# Designing an antibody Fv against a Zobellviridae coil containing protein

Target, a coil containing protein from unclassified Zobellviridae (possibly a single domain): MTNKVLVSITVGTQEVLDSYGDAYLDSVTNSVILEMTDTWGGASLVCVHGGYMHDDGTFIEEPSHRFEVMVDGTESNLQALRDWAAVVADLYEQVCVLYTEQVLQVGVLINRK

Starting antibody Fv: VH: QVQLQESGPGLVAPSQSLSITCTVSGFSLTSYNVNWVRQPPGKGLEWLGMIFKDGRTAYNSALKSRLSISKDNSKSQVFLKMNSLHTDDTARYYCARADNALSDYWGQGTTVTVSS VL: DIVLTQSPASLSASVGETVTITCRASGNVFGLLAWYQQKQGKSPQLLVYYADNLADGVPSRFSGSGSGTQYSLKINSLQPDDFGSYYCQHIVKHPFTFGGGTKLEIK

The site is mostly helical. The heavy chain meets the target from Glu15 to Tyr24, including the loop residue Gly21. The light chain shares target Tyr20 and Tyr24, continues past Ser31, and reaches a second patch from Trp84 to Leu91. Numbering is sequential along each chain.

All structures and outcomes here are computational predictions, not laboratory measurements.

## Around target Tyr20 and Tyr24

Trial 1. In which direction does heavy-chain p.Ala101Gly push binding?

Result: Sharply downward, in the prediction. Ala101 in CDR-H3 rests against target Tyr20 and Tyr24, whereas the glycine variant cannot be placed reliably on the target. Removing the methyl group probably spoils a close fit and may loosen the loop.

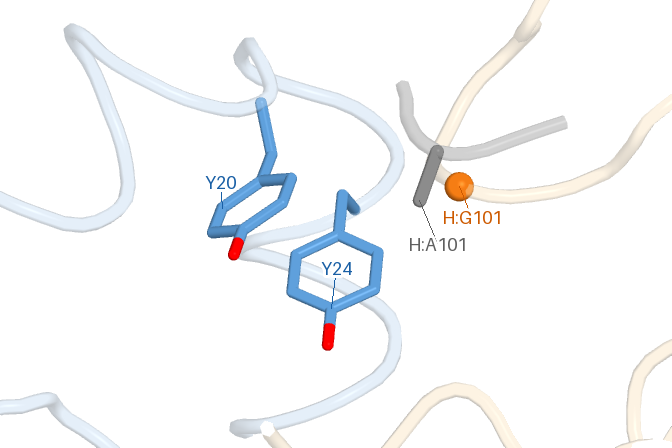
Heavy-chain p.Ala101Gly beside target Tyr20 and Tyr24, with the old side chain gray, the new residue orange and target residues blue. Throughout, dashed lines are the polar contacts of just the one model drawn; some don't hold up in repeat predictions, and the text doesn't count them.

Trial 2. Would light-chain p.Leu32Pro help or hurt the interaction?

Result: It is predicted to hurt badly. Leu32 in CDR-L1 covers target Tyr24, Ser27 and Val28, and with proline the docking becomes uncertain. Proline has less reach and constrains the backbone, either of which could disturb packing along this helix.

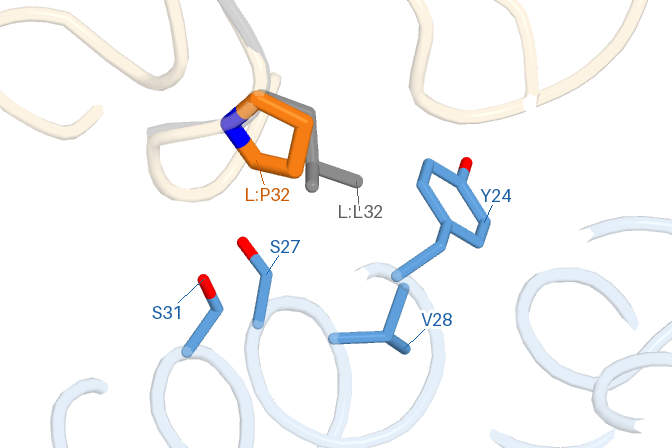
Light-chain p.Leu32Pro with target Tyr24, Ser27, Val28 and Ser31.

Trial 3. Should heavy-chain p.Lys53Ala be considered a gain-of-binding variant?

Result: No, it loses a great deal of predicted binding. Lys53 in CDR-H2 only grazes target Leu17 and Asp18, yet alanine leaves no dependable model of the complex. Such faint contacts do not explain so large a loss.

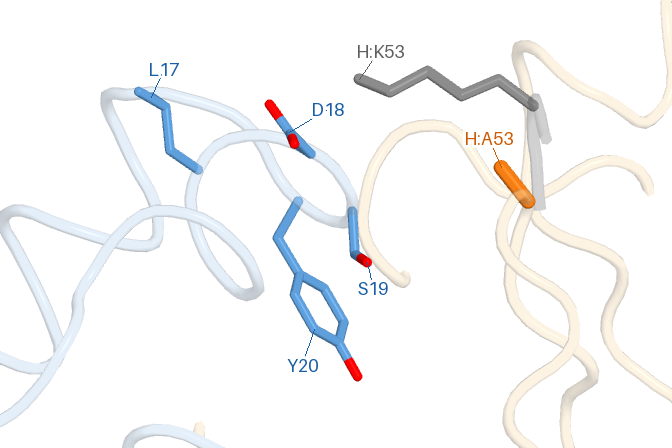
Heavy-chain p.Lys53Ala near target Leu17 through Tyr20.

Trial 4. Would heavy-chain p.Lys53Gln bind better or worse than the best design so far?

Result: Far worse, as modelled. Glutamine keeps much of lysine's length and is polar, but its position near target Leu17 and Asp18 cannot be established. The missing positive charge may matter beside this acidic stretch.

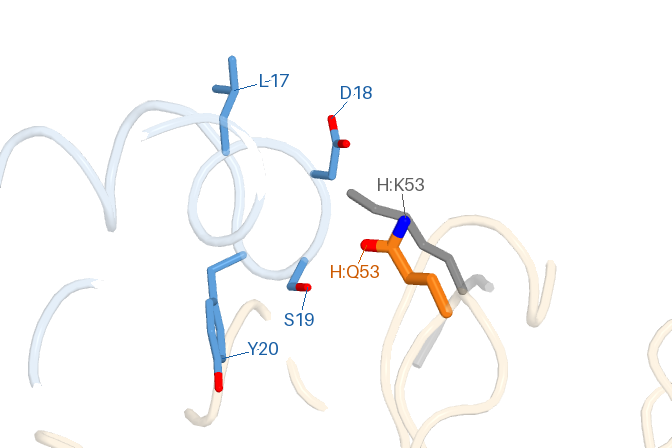
Heavy-chain p.Lys53Gln near target Leu17 through Tyr20.

Trial 5. How does light-chain p.Tyr50Arg compare with the best design so far?

Result: It is expected to underperform by a wide margin. Tyr50 in CDR-L2 lies against target Ala23, Tyr24 and Ser27 and hydrogen-bonds to the Tyr24 backbone. Arginine gives no convincing bound arrangement, suggesting that a flexible, charged chain substitutes poorly for the flat ring.

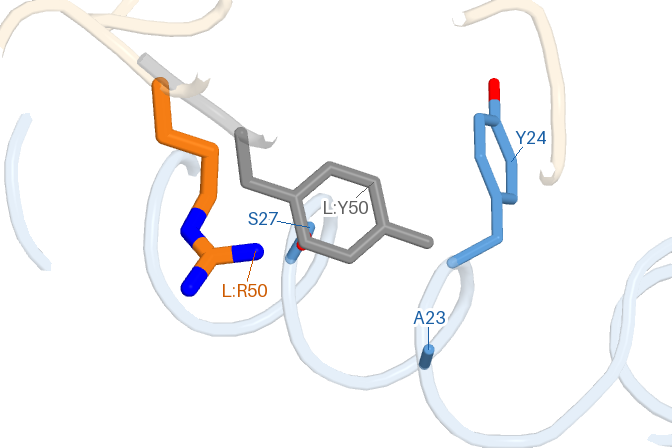
Light-chain p.Tyr50Arg with target Ala23, Tyr24 and Ser27.

## Target Ser19, Tyr20 and the Gly21 loop

Trial 6. In which direction does heavy-chain p.Phe52Val push binding?

Result: Predicted binding falls steeply. Phe52 in CDR-H2 presses against target Ser19 and Tyr20, while the valine variant has no clear placement. Valine is also hydrophobic, but is probably too short to cover the same surface.

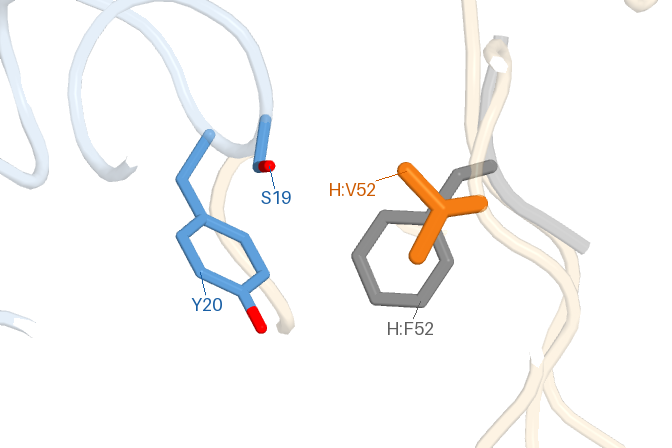
Heavy-chain p.Phe52Val with target Ser19 and Tyr20.

Trial 7. Would heavy-chain p.Ala101Trp help or hurt the interaction?

Result: It hurts the modelled interaction severely. Alanine's fit against target Tyr20 and Tyr24 gives way to an uncertain complex. Since glycine also fares badly, the space seems to suit a methyl group, with too little room for an indole.

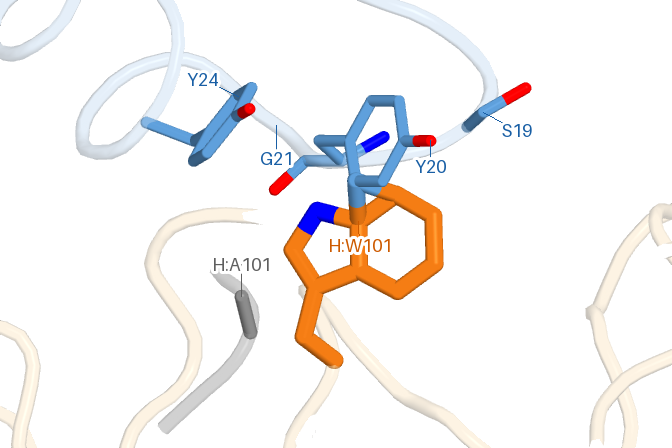
Heavy-chain p.Ala101Trp with target Ser19, Tyr20, Gly21 and Tyr24.

Trial 8. Should heavy-chain p.Asn33His be considered a gain-of-binding variant?

Result: No, a large loss is predicted. Asn33 in CDR-H1 hydrogen-bonds to the backbone of target Ser19, and histidine yields no trustworthy docking. Histidine can form hydrogen bonds too, but its bulkier ring may miss the required distance and angle.

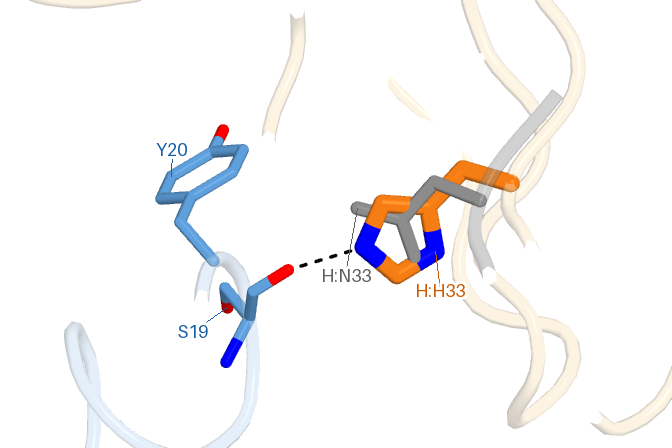
Heavy-chain p.Asn33His with target Ser19 and Tyr20.

Trial 9. Would heavy-chain p.Asn100Tyr bind better or worse than the best design so far?

Result: Much worse, by prediction. Asn100 in CDR-H3 nestles against target Gly21, Ala23 and Tyr24. It hydrogen-bonds to the target backbone from Gly21 through Tyr24, and its own backbone bonds to that of target Tyr20. The tyrosine variant cannot be positioned with confidence, plausibly because a large ring cannot reproduce the network around a compact amide.

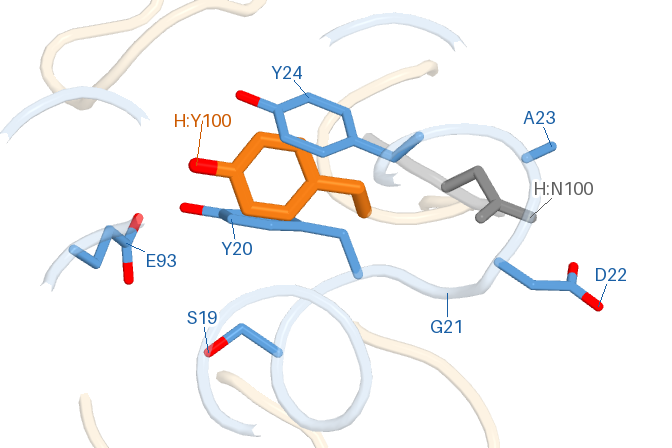
Heavy-chain p.Asn100Tyr laid onto the earlier design's pose, with target Ser19 through Tyr24 and Glu93.

Trial 10. How does light-chain p.Phe96Val compare with the best design so far?

Result: It is expected to fall far short. Phe96 in CDR-L3 leans on target Tyr20, and with valine the binding geometry is unresolved. As at heavy-chain position 52, a small branched side chain apparently cannot replace an aromatic surface.

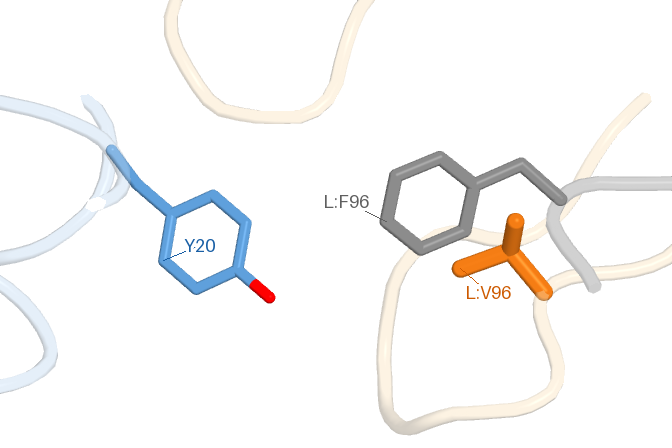
Light-chain p.Phe96Val with target Tyr20.

Trial 11. In which direction does heavy-chain p.Lys53Asp push binding?

Result: Strongly downward, as computed. Lysine's glancing contact with target Leu17 and Asp18 is replaced by no reliable arrangement. Aspartate could repel target Asp18, although the losses with neutral residues suggest that removing lysine is enough.

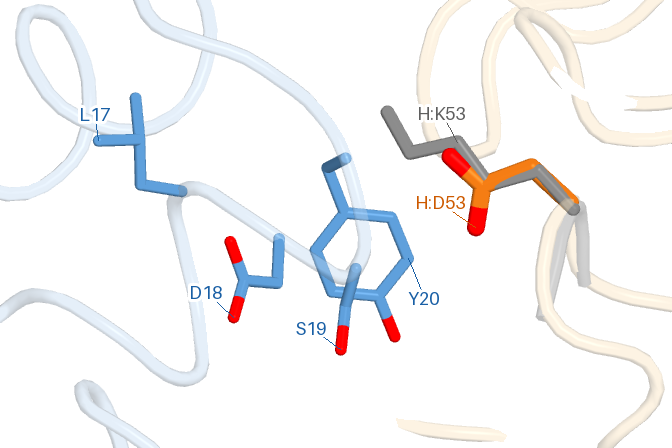
Heavy-chain p.Lys53Asp laid onto the earlier design's pose, with target Leu17 through Tyr20.

## The light-chain loops CDR-L2 and CDR-L1

Trial 12. Would light-chain p.Ala55Glu help or hurt the interaction?

Result: It is predicted to help, and is carried forward in the best design so far. Neither alanine nor glutamate at this CDR-L2 position keeps a steady hold on the target. An indirect effect on the loop is possible, but the contacts do not explain the gain.

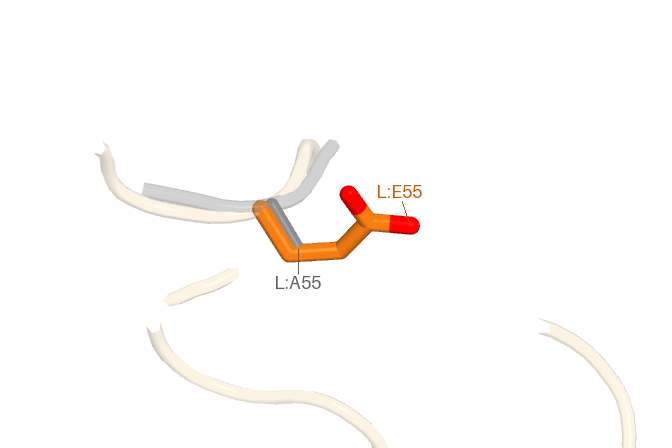
Light-chain p.Ala55Glu, with no target residue close enough to draw.

Trial 13. Should light-chain p.Tyr50Ala be considered a gain-of-binding variant?

Result: No, computed binding drops heavily. Alanine lacks the ring that meets target Ala23, Tyr24 and Ser27, along with tyrosine's hydrogen-bonding hydroxyl, and the complex becomes uncertain. Together with the arginine variant, this points to the loss of tyrosine itself as the likely cause.

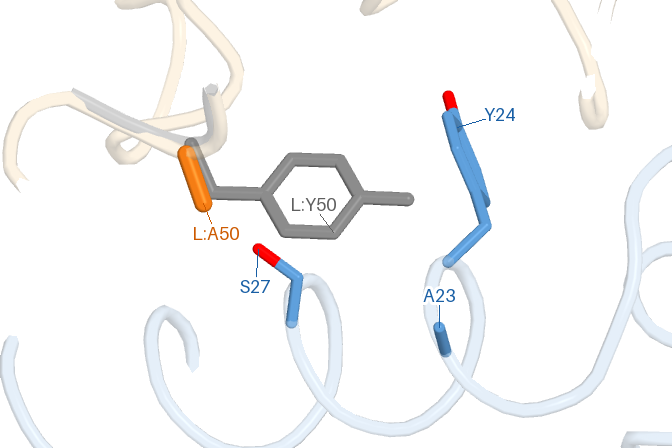
Light-chain p.Tyr50Ala laid onto the earlier design's pose, with target Ala23, Tyr24 and Ser27.

Trial 14. Would light-chain p.Asn28His bind better or worse than the best design so far?

Result: Neither; predicted binding is about the same, and the substitution is not kept. Asn28 in CDR-L1 merely brushes target Glu35, whereas histidine hydrogen-bonds to it. A bond at the interface edge may add little because water can satisfy the same groups.

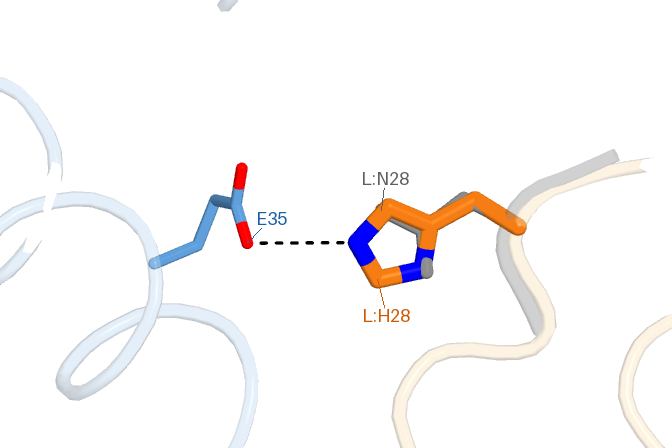
Light-chain p.Asn28His with target Glu35.

## The heavy-chain loops CDR-H2 and CDR-H3

Trial 15. How does heavy-chain p.Lys53Ser compare with the best design so far?

Result: It is predicted to underperform greatly. Lys53 now skims only target Asp18, yet serine leaves the docking in doubt. Alanine, glutamine, aspartate and serine all remove a positive charge, so longer-range attraction is a reasonable inference, though no salt bridge is seen here.

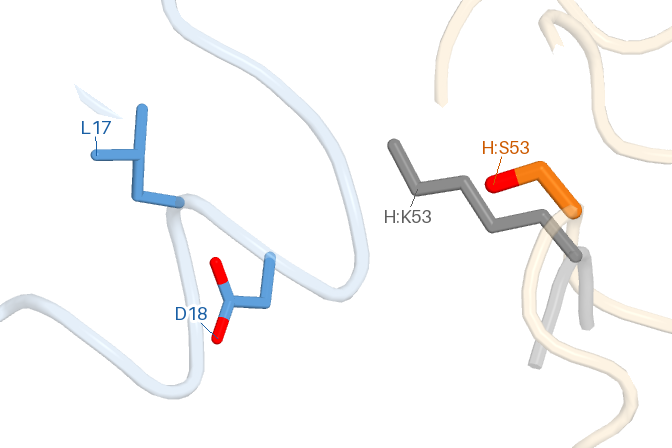
Heavy-chain p.Lys53Ser near target Leu17 and Asp18.

Trial 16. In which direction does heavy-chain p.Ser103Met push binding?

Result: Upward in the prediction, so it joins light-chain p.Ala55Glu in the best design so far. Neither serine nor methionine at this CDR-H3 position makes lasting target contact, leaving the gain unexplained. Methionine might support the loop through packing within the antibody.

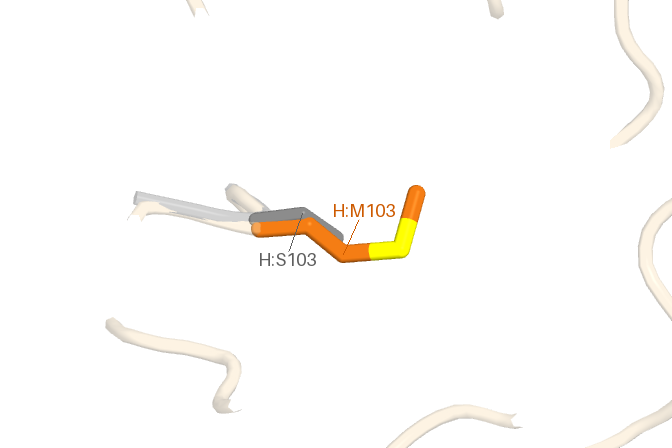
Heavy-chain p.Ser103Met, with no target residue close enough to draw.

Trial 17. Would heavy-chain p.Arg56Ser help or hurt the interaction?

Result: It is expected to hurt, and arginine stays. Arg56 in CDR-H2 forms a salt bridge with target Glu15 and a hydrogen bond to target Ser19; the short, neutral serine keeps neither. Heavy-chain Lys53 gains a hydrogen bond to the backbone of target Asp18, apparently too little to compensate.

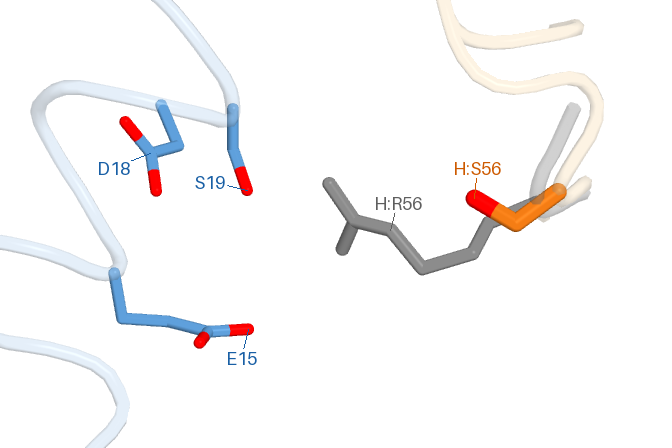
Heavy-chain p.Arg56Ser with target Glu15, Asp18 and Ser19.

## The whole interface

The best design overall carries light-chain p.Ala55Glu + heavy-chain p.Ser103Met. It is predicted to bind far better than the starting design, and its interface is modelled with confidence.

Final sequence: VH: QVQLQESGPGLVAPSQSLSITCTVSGFSLTSYNVNWVRQPPGKGLEWLGMIFKDGRTAYNSALKSRLSISKDNSKSQVFLKMNSLHTDDTARYYCARADNALMDYWGQGTTVTVSS VL: DIVLTQSPASLSASVGETVTITCRASGNVFGLLAWYQQKQGKSPQLLVYYADNLEDGVPSRFSGSGSGTQYSLKINSLQPDDFGSYYCQHIVKHPFTFGGGTKLEIK

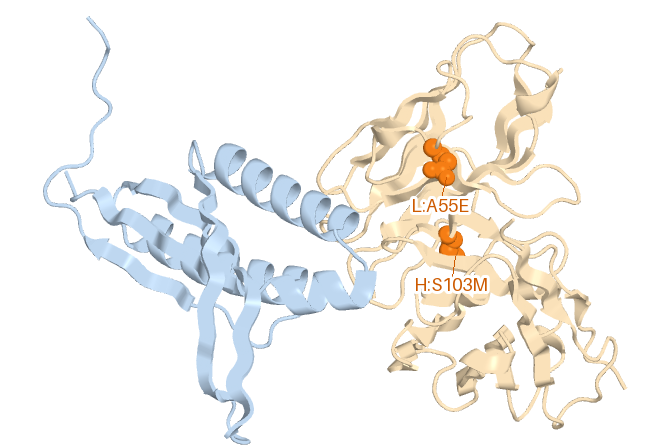
The final complex, with the target pale blue, the binder pale orange and the side chains that differ from the start as orange spheres.

Most starting contacts persist. Light-chain His94 now hydrogen-bonds to target Tyr20, while light-chain Lys93 no longer shows its salt bridge with target Asp90, nor light-chain Leu32 its contact with target Ser27.

The predictions favor a close fit around target Tyr20 and Tyr24: aromatic rings at heavy-chain 52 and light-chain 50 and 96, leucine at light-chain 32, and a small alanine at heavy-chain 101. They also favor compact asparagines at heavy-chain 33 and 100 to bond with the target backbone, and positive side chains at heavy-chain 53 and 56 near target Asp18 and Glu15. Light-chain Phe30, against target Trp84, Val87 and Leu91, and light-chain Ile91, against target Tyr24, also make contacts but are untested.

The predictions argue against replacing those rings with small or charged residues, crowding the compact positions, removing the positive charges, or putting glycine at heavy-chain 101 or proline at light-chain 32. They favor preserving this core and tuning loop positions away from direct contact, as with glutamate at light-chain 55 and methionine at heavy-chain 103.